# Substitutions in a minibinder against N-acetylglutamate synthase

The target was a bacterial N-acetylglutamate synthase.

Target sequence: MAEFRIETPRLVLRDWRGEDWPPFFAGTNTPAVMRWLGGVMDQAAEDGARERLEGYARTHGHTFWAVERKADGAILGFCGLKKCNQAGGPLGDFEIGWRLREDAWGQGFAREAAEAAMAAGFEHFGAPHIVALTVDGNAASWGLMRRLGMERRADLDFANADFDPVSGRIIVYSITRAQWQAGRA

Starting binder sequence: MSLFDRLFLAKFGPEAFALWEPLFPEMSPIKRSYGENGFQELSPEEQDFVLDGYLKIARKAAAER

This is the structural model for those sequences.
Amino acid sequence: MAEFRIETPRLVLRDWRGEDWPPFFAGTNTPAVMRWLGGVMDQAAEDGARERLEGYARTHGHTFWAVERKADGAILGFCGLKKCNQAGGPLGDFEIGWRLREDAWGQGFAREAAEAAMAAGFEHFGAPHIVALTVDGNAASWGLMRRLGMERRADLDFANADFDPVSGRIIVYSITRAQWQAGRA
Amino acid sequence: MSLFDRLFLAKFGPEAFALWEPLFPEMSPIKRSYGENGFQELSPEEQDFVLDGYLKIARKAAAER
């Protein structure tokens, strides 16, 4: 069975392998990375996240993919596409997301990965539009959404169903295929 | 009756559905996405997770009324 794979100059976005998970969680399940995501996960939450990300690939053919750095094979985090499944949110829309370990920040890796994932969404998976979700306080995240050409969708804002005080109100950005195509010209 | 409503009613019963039904015009998950059938793009397992989230929303709204 062919494994889904996207290459960029420095990265590979690909389906998860069992050996990816320990370095992924060691690098990303930290106070800095999880600051806006409800804090550091316990083992049950890690197991759930793994099961969901692997399941999305099996069900939809896409997921938040493992991000491997070509230079050394390091698993930097994830970046990719899922179907939005948060109650109150834009259910079923293609949702782009990323999460990289702290020592991978500030080097353009998230943007490089997200541009590739977005292109795959529109060109390979036939997405008519893509959404991205974050919280107002996470300026690094919505700043990247804006640099990707996404527009703020305040009409789609919603409250987190679990009412997590850290994640708070969820804000939404979106980009249509037409907007994406126009931005490439 | 939407697919969402049928599944919600089947999973949680009529008492829970009565909590949800007044919220439908403002919180319809089908009408807030770019398409009318966004919930239907989810797998059965993902749909089941979404239903649990909406039950929490409905119960909180009822407690605040």

All structures and binding effects described here, however plausible, were computed rather than measured.

## Helix 3 and the target's G88–L91 loop

After the binder substitutions S33H+K60Y, predicted affinity was far lower than that of the starting design, which was retained. Binder S33 had grazed target P90, L91 and D93, while K60 had no stable contact. The variant could not be placed reliably, leaving the cause unresolved.

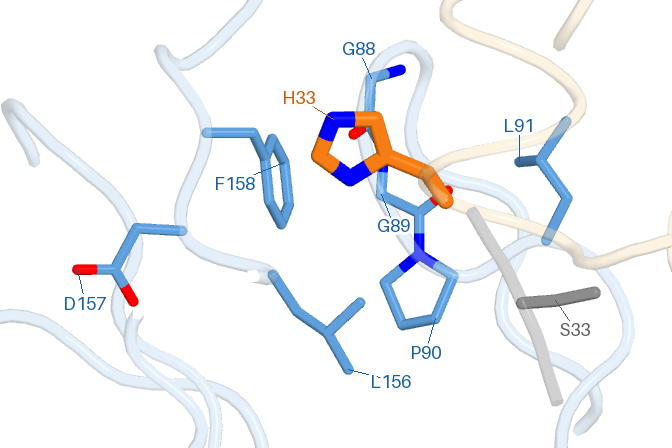
S33H overlaid on the earlier pose, with the old side chain gray, the new one orange and target residues, including P90 and L91, blue. Here and below, any dashes link polar atoms that lie close in one sampled model; the text goes by what most predictions agree on, which may be fewer bonds.

Once R32Q+Y34Q was introduced, the binder was predicted to bind more tightly, making this the best design so far. Q32 lost the arginine's hydrogen bonds to the backbone of target G88 and D157, and position 34 moved from target H129, R153 and S174 to G89 and P90. Binder K31 gained hydrogen bonds to the backbone of target G88, L156 and D157, which may have outweighed the losses.

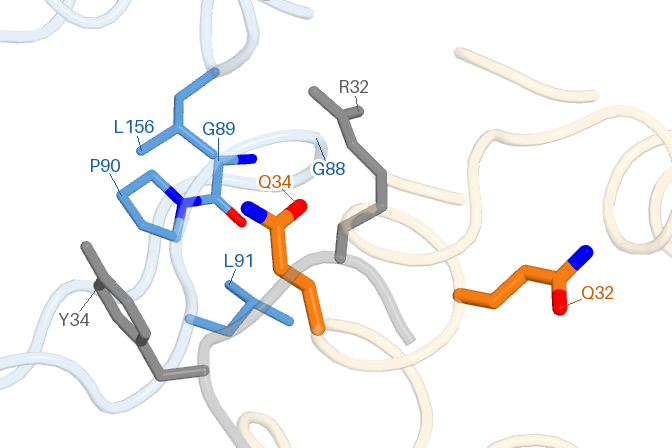
R32Q+Y34Q near target G88–L91 and L156, with the old binder overlaid on the new pose.

In short, F12Y+F39I likely made binding far worse than in the best design so far, and was discarded. Binder F39 had rested against target L91, whereas F12 had no persistent contact. The aromatic ring at 39 may matter, but no reliable pose emerged to support this.

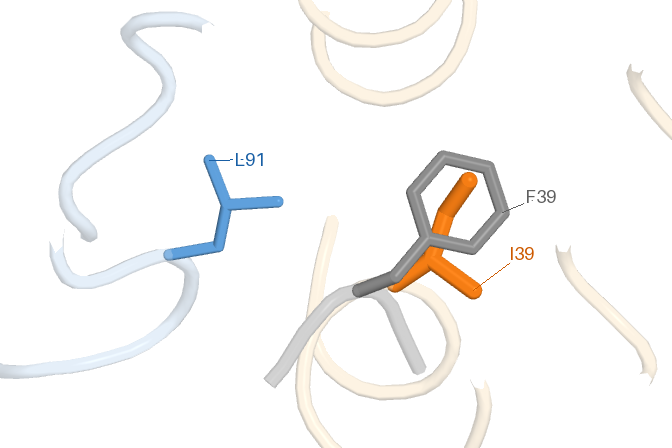
F39I overlaid on the earlier pose, beside target L91.

In predicted binding, the K31R+F49Y variant was greatly impaired and was dropped. R31 kept the positive charge but lost all the lysine's bonds to the target backbone, a plausible cause. Position 49 still only brushed target N85.

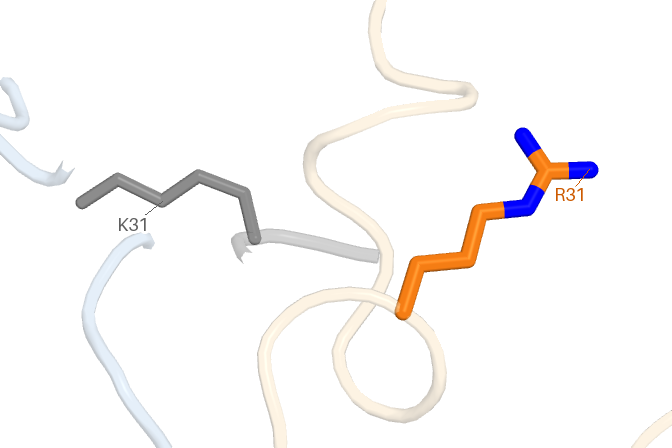
K31R, with the old binder overlaid on the new pose and no target residue close enough to draw.

## Helix 3 and the adjoining binder loop

After G35V+Q40R, predicted affinity was far higher, and this variant became the best design so far. Neither position contacted the target steadily before or after, and binder Y54 lost packing against target L91, so the contacts did not explain the gain. Replacing a flexible glycine might have steadied helix 3, but neither substitution was tested alone.

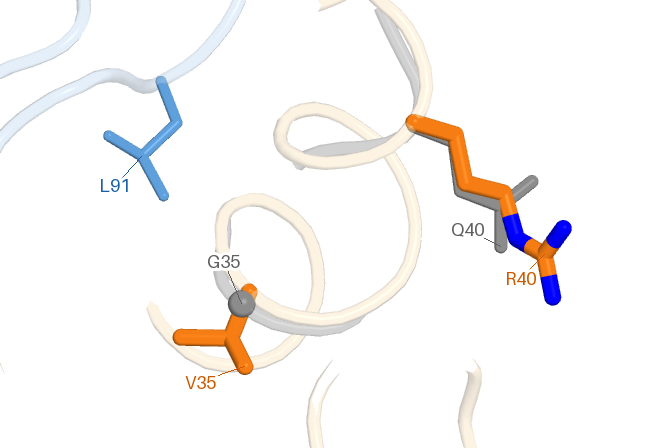
G35V+Q40R, shown with target L91.

With Q34G+L42V in place, the binder was predicted to bind far more loosely, and neither change was kept. G34 gave up packing against target P90, and the shorter V42 only skimmed target K83, N85 and G92, where leucine had packed. Binder F39 also lost its packing against target L91, suggesting a broadly poorer fit.

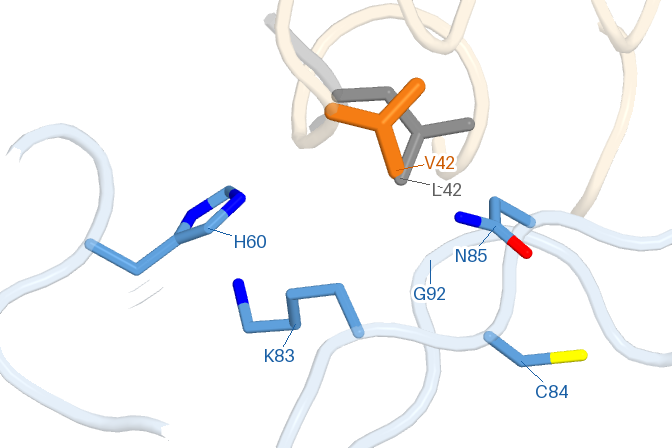
L42V among target H60, K83, C84, N85 and G92.

## Contacts around target L156–D162 and L91

For I30A+G53D, the likely result was worse binding, and the pair was set aside. A30 scarcely reached target L156, against which isoleucine had packed. D53 packed against target A87 and A161 but brought its negative charge near target D162. Either lost hydrophobic contact or repulsion could have contributed.

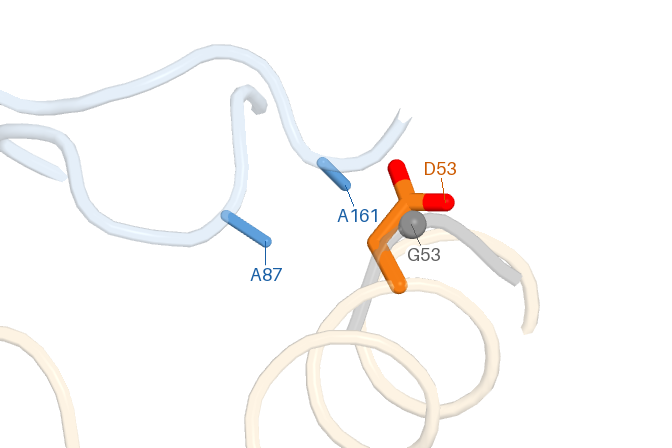
G53D beside target A87 and A161.

Modelled binding of the K31R+L42F variant was impaired, so it was not retained. R31 bonded to the backbone of target G88 and L156 but, as in the earlier arginine variant, not D157. F42 kept target K83 and N85 and exchanged G92 for C84 and L91, while binder F39 lost L91. The larger side chains may have disturbed the existing fit.

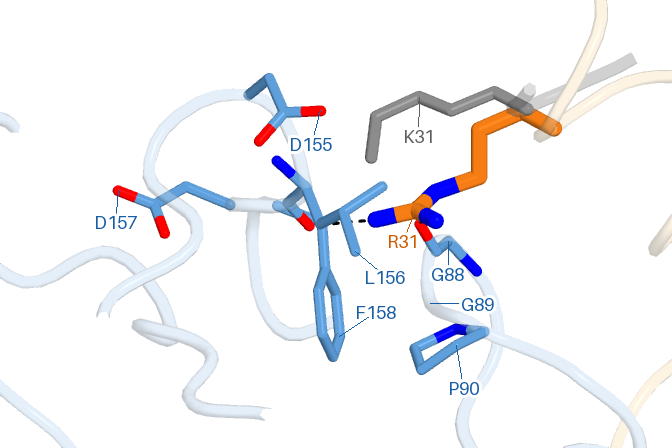
K31R between target G88–P90 and D155–F158.

After G38M+K56R, computed affinity was far lower, and the best design so far stood. M38 packed against target L91 and G92, which glycine had only grazed, and R56 preserved the salt bridge to target D162. Binder L42 lost its packing against target N85, perhaps because the added bulk displaced it.

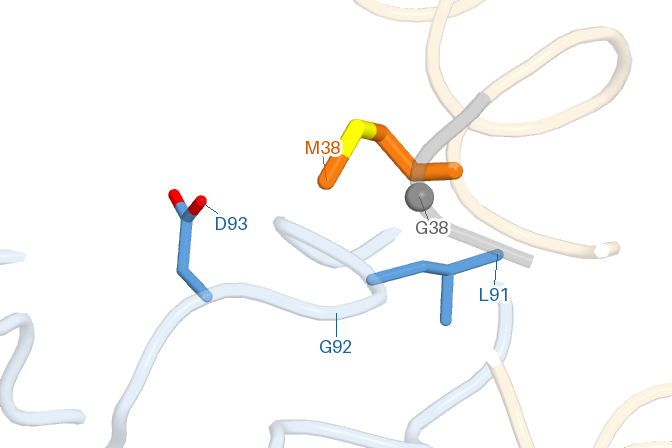
G38M beside target L91, G92 and D93.

## Peripheral positions and the surface at target P90–D93

Once P22A+S33E was introduced, the binder was expected to bind more loosely, and the pair was dropped. Neither position had a lasting target contact in either design. Binder E46 gained packing and a hydrogen bond with target N85, so the contacts offered no explanation.

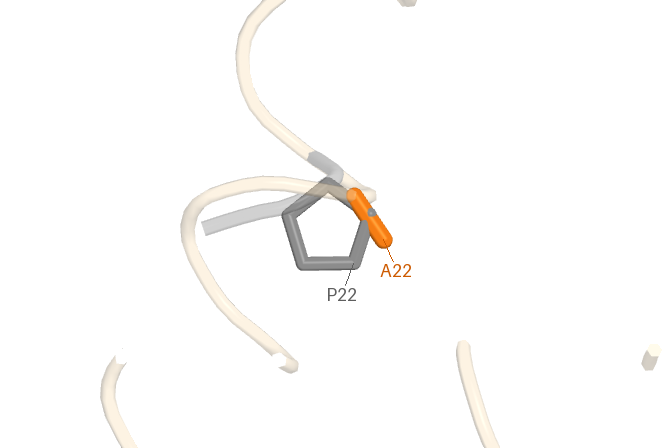
P22A, with no target residue near enough to show.

In brief, Q34Y+I57M likely left binding about the same, and was not carried forward. Y34 kept target P90 and added packing against L91 and D93, with a hydrogen bond to D93. M57 kept target A87 and traded A161 for G88. Binder K31 lost its bonds to the backbone of target G88 and L156, possibly offsetting the additions.

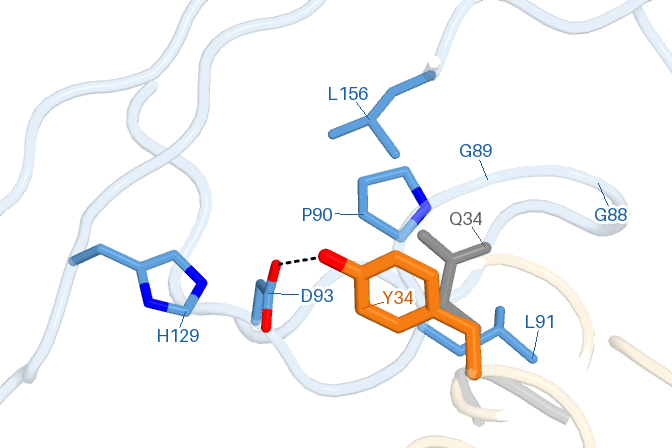
Q34Y with nearby target residues, including P90, L91 and D93.

In predicted binding, the V35I+E45I variant was essentially unchanged and was not adopted. I35 gained only a glancing contact with target L91, and position 45 remained without a steady partner. Binder K31 lost its bond to the backbone of target D157 at no evident net cost.

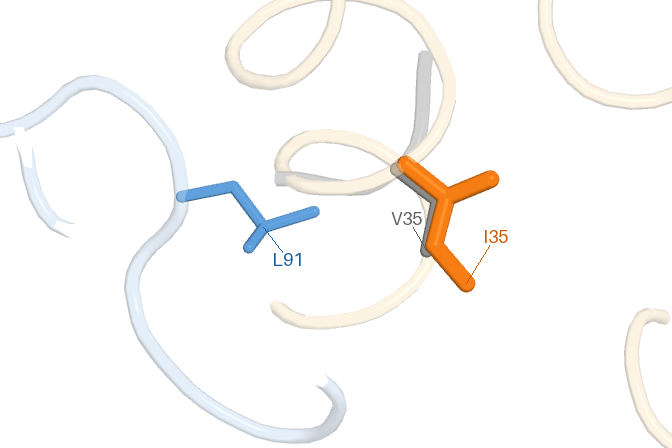
V35I beside target L91.

After E15D+Q34Y, predicted affinity was higher, giving a new best design so far. Y34 again extended the packing from target P90 to L91 and D93 and hydrogen-bonded to D93, while binder K31 again lost its bonds to target G88 and L156. Position 15 had no steady contact with either side chain. Because Q34Y had brought no gain alongside I57M, the accompanying substitution probably mattered: D15 may have helped indirectly, or M57 may have masked a benefit.

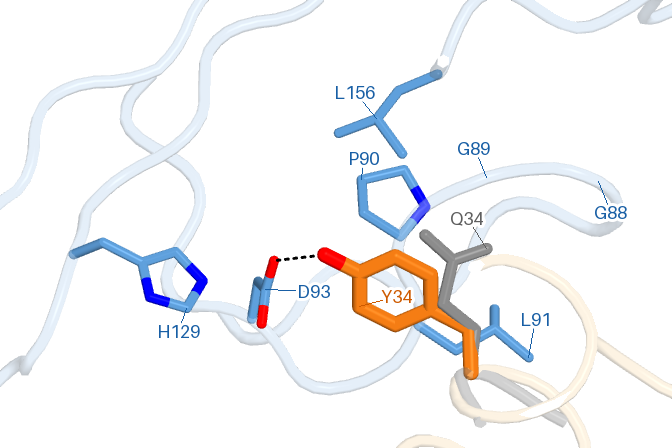
Q34Y shown with target G88–L91, D93, H129 and L156.

## Helices 3 and 4 across the site

With E46V+K60M in place, the binder was predicted to bind more loosely, and the variant was discarded. V46 packed against target Y56 and N85 but lost the glutamate's packing and hydrogen bond with target H60. Binder position 60 still had no stable contact, making the lost polar interaction a plausible, though unisolated, cause.

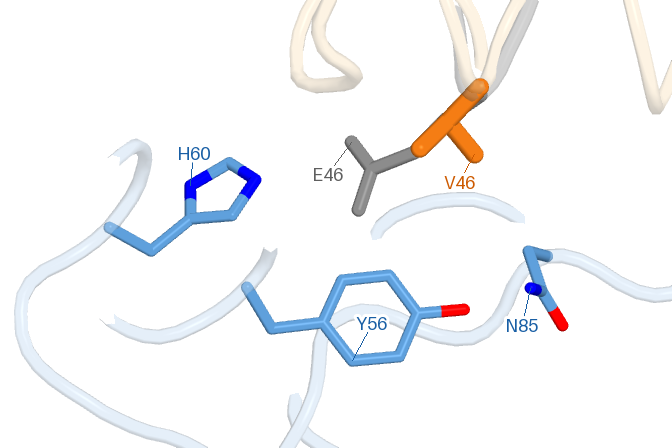
E46V among target Y56, H60 and N85.

For Y34L+F49L, the likely outcome was worse binding, and neither substitution was kept. L34 held target P90 but lost L91 and D93, consistent with its shorter reach and missing hydroxyl. L49 lost a faint contact with target N85, and binder E46 shifted from target Y56 and H60 to N85.

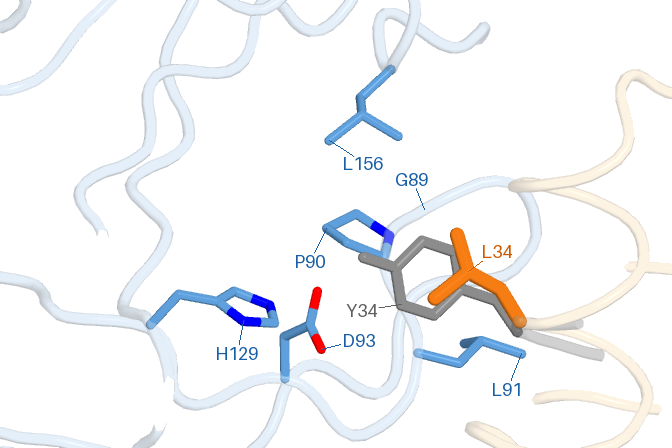
Y34L with target residues including P90, L91 and D93.

Computed binding of the I30D+V35W variant was severely impaired, and it was rejected. D30 exchanged packing against target L156 for a salt bridge to R153, but lay near the like charge of target D155. W35, like valine, only brushed target L91. Lost packing, including that of binder Y34 against target L91, may have combined with repulsion to outweigh the salt bridge.

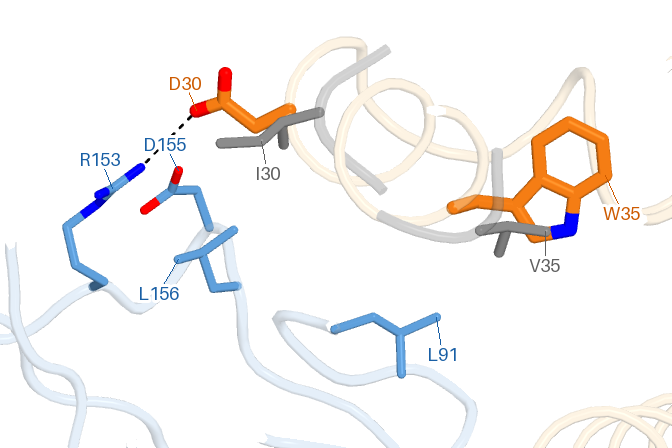
I30D+V35W with target L91, R153, D155 and L156.

## The complete interface

The best design overall carried E15D+R32Q+G35V+Q40R, with position 34 restored to tyrosine. It was predicted to bind far better than the starting design, and its interface was modelled with confidence.

Final binder sequence: MSLFDRLFLAKFGPDAFALWEPLFPEMSPIKQSYVENGFRELSPEEQDFVLDGYLKIARKAAAER

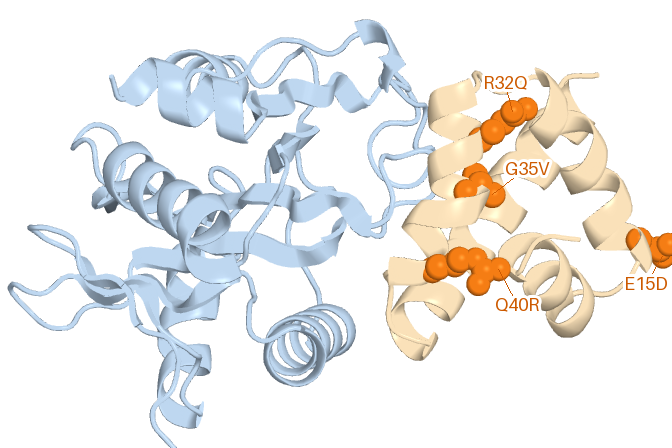
The final complex, with the target pale blue, the binder pale orange and side chains that differ from the start as orange spheres.

The predictions favored hydrophobic and aromatic packing along target K83–L91, supplied by binder F39, L42, V50, Y54 and I57, together with binder I30 against target L156. At binder position 34 they ultimately favored tyrosine, which covered target P90 and L91 and hydrogen-bonded to D93. Polar contacts completed the site: binder K31 and Y54 bonded to the backbone of target D157 and G88, respectively, binder E46 bonded to target H60, and binder E41 and K56 formed salt bridges with target K83 and D162. G35V+Q40R was strongly favored despite making no steady contact.

Since substitutions came in pairs, what to avoid is less certain. The predictions disfavored variants that placed acidic side chains near target D155 or D162, shortened binder I30, or replaced K31 with arginine. The same held for variants that added bulk at binder S33 or G38, resized L42, removed the ring of F39, or put aliphatic side chains in place of the hydrogen-bonding Y34 and E46.